# Designing a nanobody against a YceI-like protein

The target is a lipid/polyisoprenoid-binding YceI-like domain-containing protein from Actinomycetes, possibly a single domain of it.

Target sequence: MSVFGDWDVTIKTPIGSLAVSYTFRQTVDGAAGTATYKGETVALQDISIDGDRATWRQSVTKPMRLHLAFDVHVDGDTLSGHSRAGRLPRSAVTGTRRTRP

Starting nanobody, numbered sequentially along the chain: QVQLQESGGGLVQAGGSLRLSCAGSGRTSSIVAMAWFRQAPGKEREFVSSISTLFNLIVYRDSVKGRFTIARDNAANAVYLQMNSLKPEDTAVYYCAALDLDTGRWYWGQGTQVTVSS

Structure prediction before any mutation:
């Protein structure tokens, strides 16, 4: 199954785990997506999908501007991979496909 | 780079309380998290608690949840650890640490001793 759909994602950073909701939607030009964390939603940038692999970037502006880069692999209803922020060690990313009511 | 100085350690009976403080000075603009770690004699240094303004995230080691509270004073570049219901197993040197986004490194204070007697 592709990355398209909705995901409950955990990012294990050096300073704790983050619970983030992701959406990926197919468009005529490729893909669009969002990330929602603690009620704040940002658009994903530079989404690239190659088979079961997906990469993208997103920016955080509060409390400081930061660029995040993601590289994940989709296996059915799970995804796994890594993210990187600045010069920090990369963070493990895991996710499960969200089931709609 | 950031410089960290802990204070507030000491000797306390089991069930008692202590409040640790950590003052940051020097280069603080790229600090994304501050944390407390501890090390008992003969044991590895272990995580206790962290606070991050980057993610609005506070984390506690399971064994201290409900007993310890971390807080940060951004104006003073300081972090505090309120330790209640102390147990002998909490005896350790407590270290303040700061994570610098620009270097990717943790920077450490010198430590403050906490001793909890039976």
């Amino acid at each position: 199954m592709s990355v398209f759909g909705d995901w409950d994602v955990t990012i294990k950073t050096p300073i704790g785990s983050l619970a983030v909701s992701y959406t990926f939607r197919q468009t005529v030009d490729g893909a669009a997506g969002t990330a929602t964390y603690k009620g704040e939603t940002v658009a994903l940038q530079d989404i690239s999908i190659d088979g079961d692999r997906a990469t993208w970037r997103q920016s955080v502006t509060k409390p400081m501007r930061l660029h995040l880069a993601f590289d994940v692999h989709v296996d059915g209803d799970t995804l796994s991979g890594h993210s990187r922020a600045g010069r920090l060690p990369r963070s493990a990313v895991t996710g499960t496909r969200r089931t709609r009511p | 780079q950031v410089q960290l100085q802990e204070s507030g350690g000491g000797l306390v009976q089991a069930g008692g309380s202590l409040r640790l403080s950590c003052a940051g000075s020097g280069r603080t603009s790229s600090i994304v998290a501050m944390a407390w770690f501890r090390q008992a004699p003969g044991k590895e240094r272990e995580f206790v608690s962290s606070i991050s303004t980057l993610f609005n995230l506070i984390v506690y080691r399971d064994s201290v949840k409900g007993r310890f509270t971390i807080a940060r004073d951004n104006a003073a570049n300081a972090v505090y650890l309120q330790m209640n219901s102390l147990k002998p197993e909490d005896t350790a040197v407590y270290y303040c640490a700061a994570l610098d986004l620009d270097t990717g490194r943790w920077y450490w204070g010198q430590g403050t001793q906490v001793t909890v007697s039976s």

All structures and binding effects here are computed predictions, not laboratory measurements.

## 1. A33M/F55L

Problem: Binder A33 in CDR1 rests on target I15. F55 in CDR2 covers target I15 and L18 and hydrogen-bonds to Y37 through backbone. How does A33M/F55L compare with the starting design?

Solution: It ranks far worse, with no reliable pose. Methionine may crowd I15, or leucine may cover less greasy surface than the ring did.

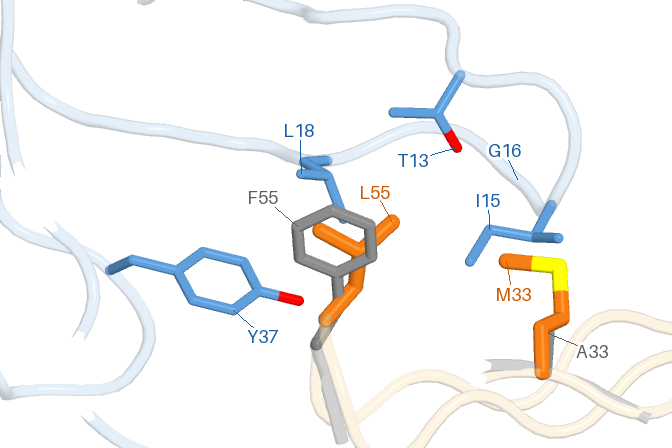
F55L and A33M overlaid on the earlier pose near target I15, L18 and Y37, with old side chains gray, new ones orange and target residues blue. Dashes in these pictures mark polar contacts in a single prediction; the text counts only contacts that most of the models share.

## 2. S52T/D100S

Problem: The starting design remains the incumbent. Its S52 grazes target I15, and D100 in CDR3 grazes target L88. What does S52T/D100S do?

Solution: Predicted affinity is lower, and the placement is uncertain. Such faint contacts do not explain the loss.

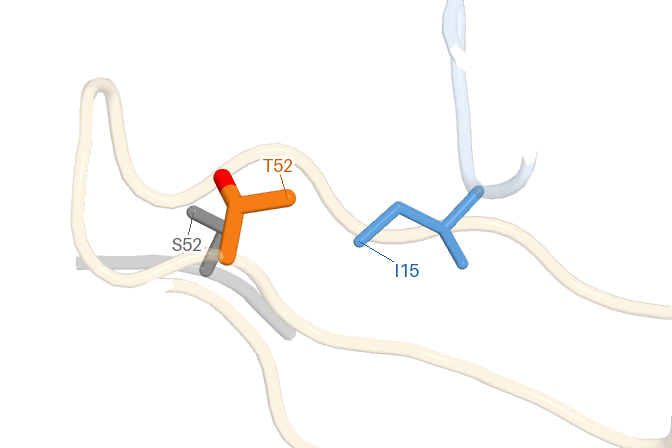
S52T beside target I15.

## 3. S29R/W106A

Problem: S29 in CDR1 brushes target M64, while W106 in CDR3 lies against target I15. How does S29R/W106A fare?

Solution: The calculation strongly disfavors it and settles on no clear pose. Removing the indole probably uncovers I15, though the arginine could contribute.

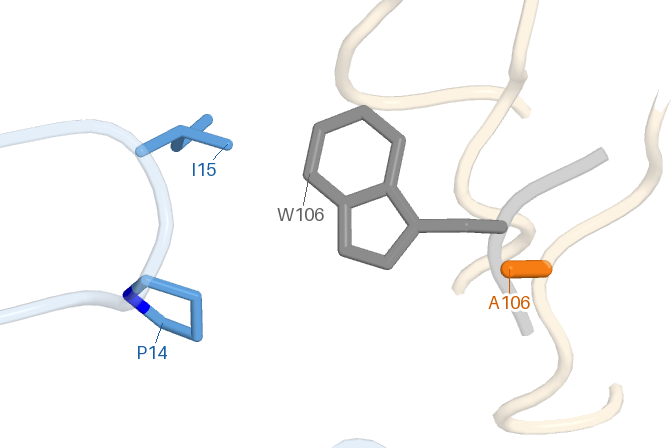
W106A near target P14 and I15.

## 4. L57F/D102G

Problem: L57 in CDR2 sits on target G16, and D102 in CDR3 skims target R87. Where does L57F/D102G rank?

Solution: It ranks worse and lacks a dependable pose. A ring may fit poorly against the backbone at G16, or glycine may loosen CDR3.

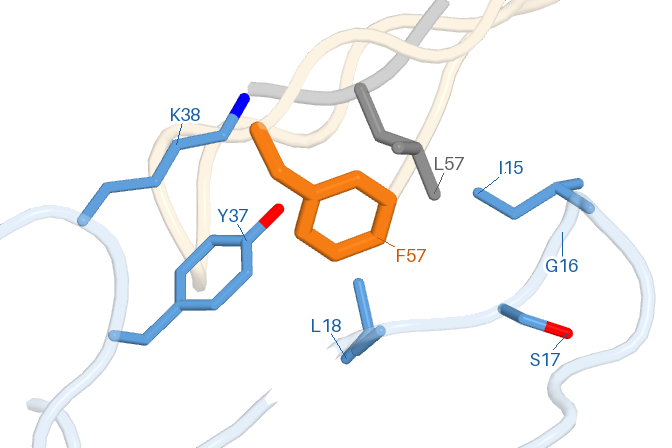
L57F near target G16, L18 and Y37.

## 5. S50N/S52Q

Problem: Both of these CDR2 serines lie at the fringe of target I15. What happens with S50N/S52Q?

Solution: Predicted affinity is much lower, and the geometry is unresolved. Larger polar groups may be hard to accommodate beside a hydrophobic side chain.

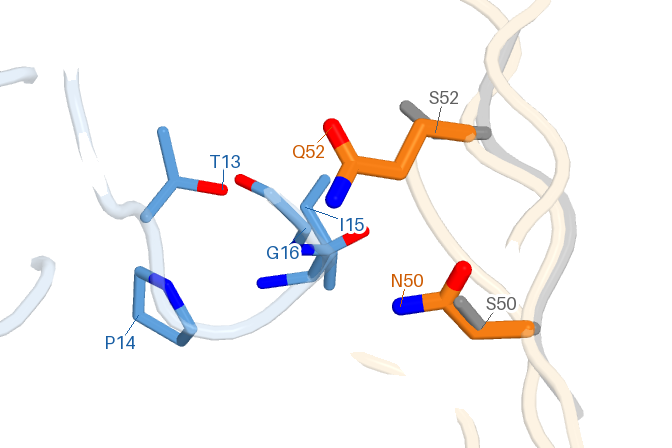
S52Q and S50N overlaid on the earlier pose near target P14 and I15.

## 6. N56G/D102V

Problem: N56 in CDR2 makes a backbone hydrogen bond with target K38, and D102 just reaches target R87. What is the effect of N56G/D102V?

Solution: The mutant ranks far worse, without a trustworthy pose. Glycine could make CDR2 too flexible, or valine could suit a polar position poorly.

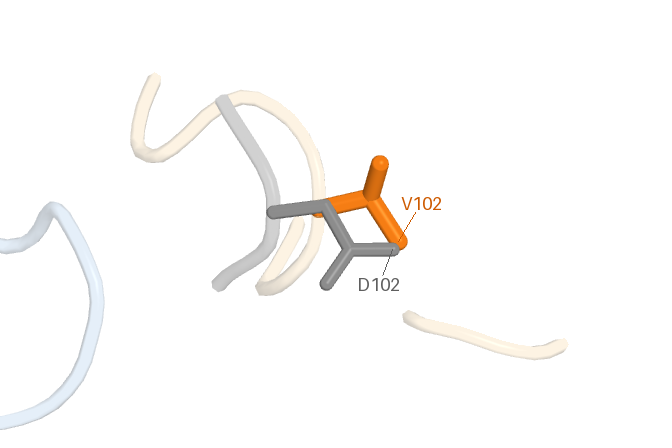
D102V overlaid on the earlier pose, with no target residue close enough to draw.

## 7. V32L/N56Q

Problem: V32 in CDR1 leans on target M64, and N56 has its backbone hydrogen bond to target K38. How does V32L/N56Q compare?

Solution: The calculation favors it, making it the new incumbent. L32 now meets target I15, Q56 lies against K38 in place of the hydrogen bond, and binder F55 adds target L66. Fuller hydrophobic packing is a plausible reason, though neither mutation can be credited alone.

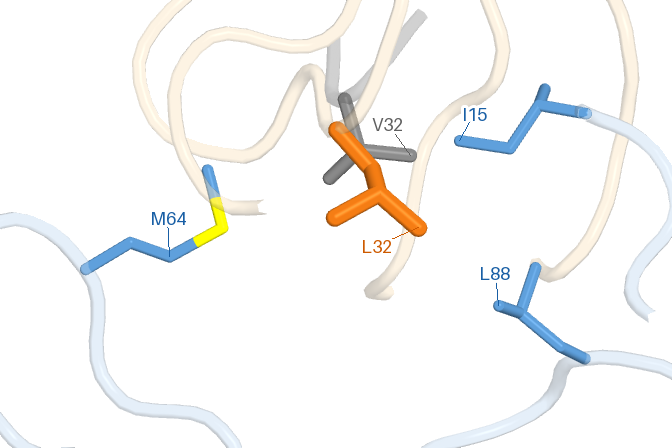
V32L among target I15, M64 and L88.

## 8. S29E/G104V

Problem: S29 is marginally in touch with target M64. G104 in CDR3 passes close to target R87, L88 and P89. What does S29E/G104V do?

Solution: Predicted affinity is far lower, and no convincing pose emerges. CDR3 may need glycine's small size or backbone freedom, although the new charge at 29 is also a suspect.

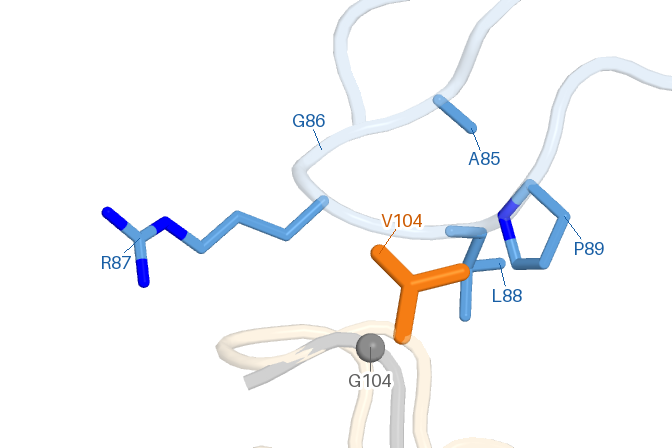
G104V overlaid on the earlier pose near target R87, L88 and P89.

## 9. S30G/A33S

Problem: S30 in CDR1 grazes target M64, and A33 contacts target I15. How is S30G/A33S judged?

Solution: It is heavily disfavored by the calculation, with an uncertain placement. A hydroxyl may be unwelcome against I15, and glycine may slacken the loop.

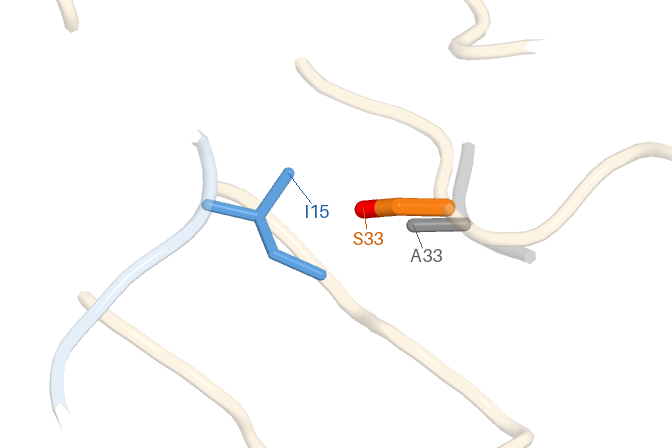
A33S beside target I15.

## 10. L101F/G104E

Problem: L101 in CDR3 nestles among target M64, L66, A85 and L88, with a backbone-to-backbone hydrogen bond to R87. G104 skirts target R87 through P89. Where does L101F/G104E land?

Solution: It ranks far worse and yields no reliable complex. The ring may overfill its site, or any side chain at 104 may disturb the loop.

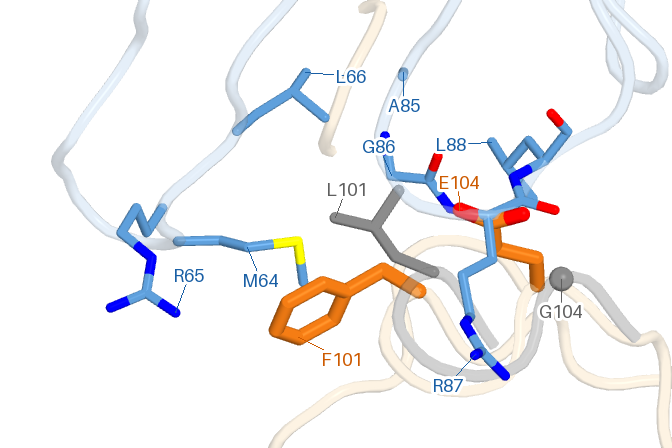
L101F and G104E overlaid on the earlier pose near target M64, L66, R87 and L88.

## 11. L54I/F55N

Problem: L54 in CDR2 contacts target P63, M64 and L66. F55 spans target I15, L18 and L66 and hydrogen-bonds to Y37. What follows from L54I/F55N?

Solution: Predicted affinity is much lower, with no clear pose. Asparagine is probably a poor substitute for a ring among three aliphatic side chains, though isoleucine's share is unknown.

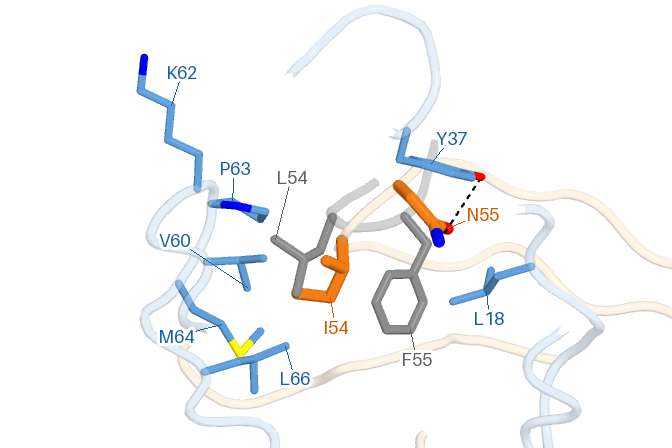
F55N and L54I near target L18, Y37, M64 and L66.

## 12. L54Y/G104S

Problem: L54 rests on target P63, M64 and L66, while G104 only edges target R87 through P89. How does L54Y/G104S fare?

Solution: The calculation strongly disfavors it. Y54 keeps M64 and L66 but loses P63. S104 presses against R87 and L88 and hydrogen-bonds to their backbone, while binder L101 loses its backbone bond to R87. The new bonds may come at the cost of a better loop arrangement, or tyrosine may be too bulky.

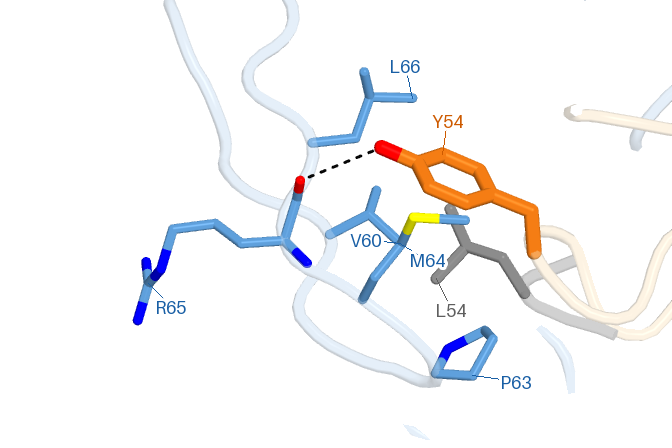
L54Y near target P63, M64 and L66.

## 13. F55D/L57G

Problem: F55 lies across target I15, L18 and L66, and L57 covers target G16. What does F55D/L57G do?

Solution: It ranks far worse, and its pose cannot be trusted. Both mutations remove hydrophobic surface, and burying aspartate's charge would probably be costly.

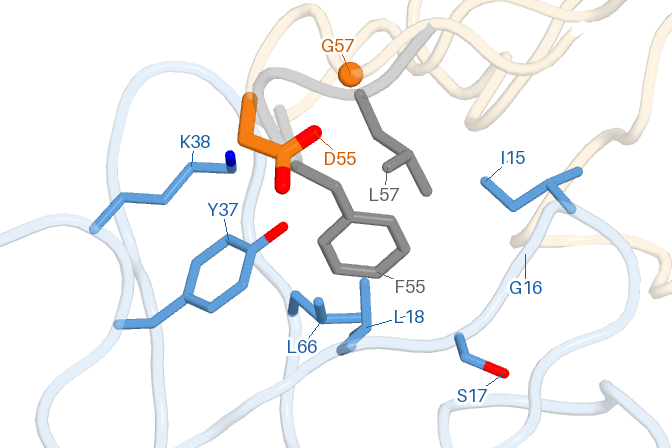
F55D and L57G overlaid on the earlier pose near target I15, G16, L18 and L66.

## 14. I31L/L101K

Problem: I31 in CDR1 brushes target M64. L101 contacts target M64, L66, A85 and L88 and bonds to the R87 backbone. How does I31L/L101K compare?

Solution: Predicted affinity is about the same, so the incumbent stays. L31 still only brushes M64. K101 keeps M64 and L66, perhaps through its aliphatic stem, but loses the rest. Binder L32 gains target L88, while L54 and F55 lose L66 and Q56 loses K38. These contacts do not explain the tie.

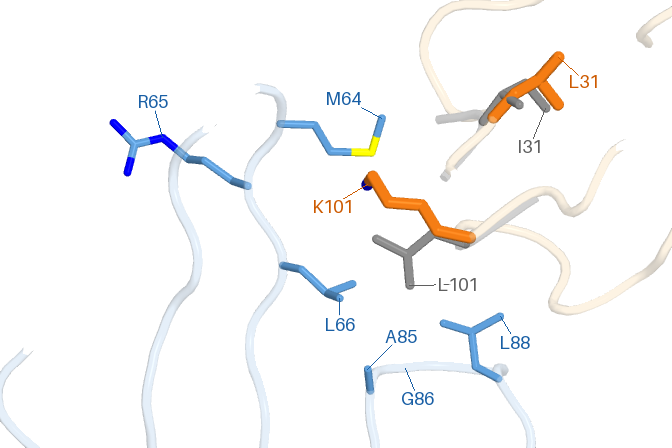
L101K and I31L near target M64, L66 and L88.

## 15. S29T/G104L

Problem: S29 sits at the edge of target M64, and G104 alongside target R87 through P89. What happens with S29T/G104L?

Solution: The calculation disfavors it by a wide margin and finds no dependable pose. Every replacement of G104 so far has fared badly, suggesting that glycine matters, but each came with a second mutation.

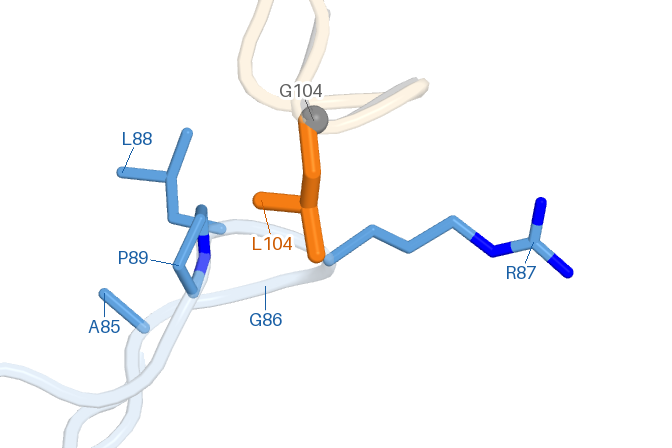
G104L overlaid on the earlier pose near target R87, L88 and P89.

## 16. L54A/D102Q

Problem: L54 touches target P63, M64 and L66, and D102 skims target R87. Where does L54A/D102Q rank?

Solution: It ranks better and becomes the incumbent. A54 retains only M64, and Q102 still just skims R87. Binder F55 gains target T13, and L101 gains target G86. A smaller residue at 54 may let its neighbors settle, consistent with the isoleucine and tyrosine mutants, though Q102 could also help.

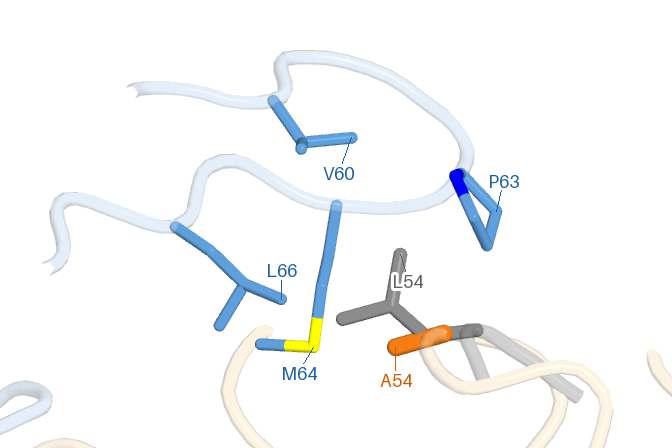
L54A near target P63, M64 and L66.

## 17. T53Q/L101V

Problem: T53 in CDR2 grazes target P63. L101 now contacts target L66, A85, G86 and L88 and bonds to the R87 backbone. What is the effect of T53Q/L101V?

Solution: Predicted affinity is higher, and both mutations join the incumbent. Q53 lies against P63. V101 gives up A85 and G86 but keeps L66, L88 and the hydrogen bond. Glutamine's reach may add useful packing while valine preserves the core contacts.

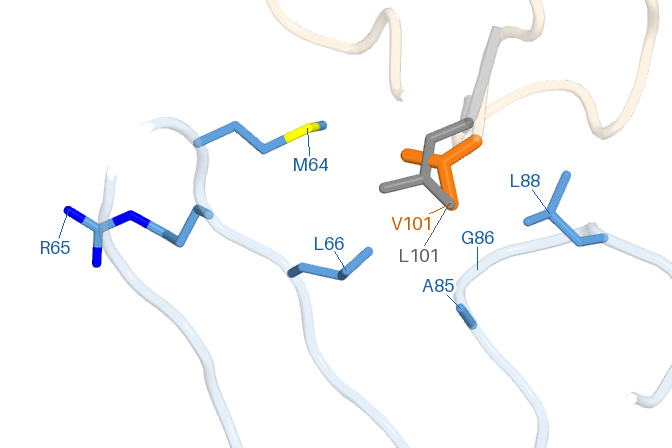
L101V near target L66, A85, G86 and L88.

## 18. L57V/T103H

Problem: L57 rests on target G16, and T103 in CDR3 lightly touches target R87. How does L57V/T103H fare?

Solution: The calculation disfavors it, so the incumbent stands. V57 loses G16 and only grazes target I15, L18 and Y37, while H103 remains marginal to R87. Leucine may have the best shape here, as the phenylalanine and glycine mutants also suggest, although none isolates this position.

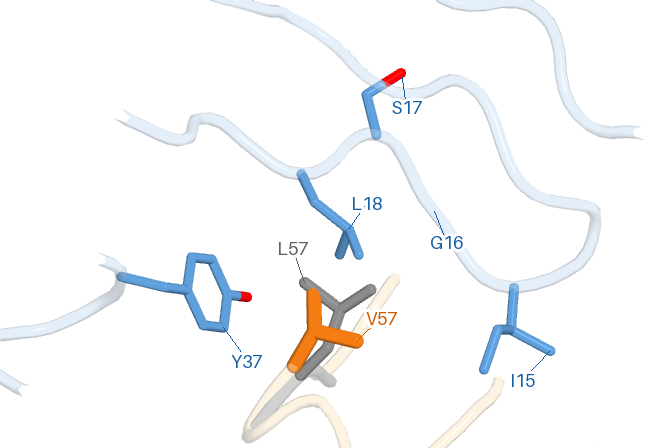
L57V near target I15, G16, L18 and Y37.

## What this target wants

The best design is mutant 17, which carries V32L/T53Q/L54A/N56Q/L101V/D102Q. It ranks far better than the start, and its predicted interface is moderately confident.

Final sequence: QVQLQESGGGLVQAGGSLRLSCAGSGRTSSILAMAWFRQAPGKEREFVSSISQAFQLIVYRDSVKGRFTIARDNAANAVYLQMNSLKPEDTAVYYCAALDVQTGRWYWGQGTQVTVSS

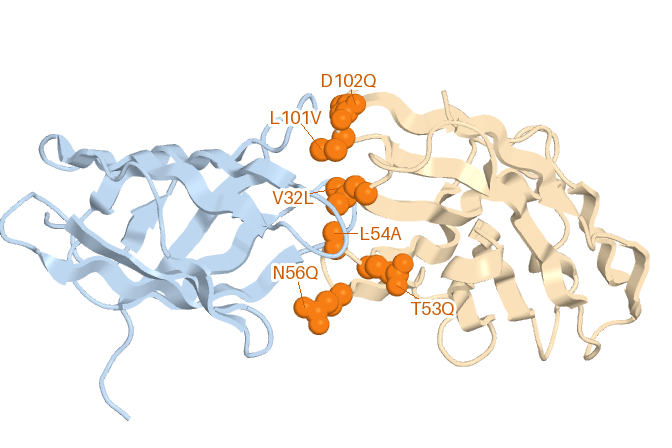
The final complex, with the target pale blue, the binder pale orange and side chains that differ from the start as orange spheres.

The predictions favor a largely hydrophobic grip on the target's loops. Target I15 is enclosed by binder L32, A33, F55 and W106, which calls for nonpolar side chains: small at 33, aromatic at 55 and 106. F55 also reaches target T13, L18 and L66 and hydrogen-bonds to Y37, while L57 covers target G16.

Elsewhere in CDR2, the favored combination puts a small A54 on target M64, with Q53 and Q56 along target P63 and K38. In CDR3, L99 meets target L88, and a compact V101 contacts target L66 and L88 while bonding to the R87 backbone.

The predictions argue against replacing F55, W106, L57 or G104, enlarging the serines at 50 and 52, altering S29 or A33, and putting rings at 54 or 101. Because every mutation was tested in a pair, these preferences remain inferences.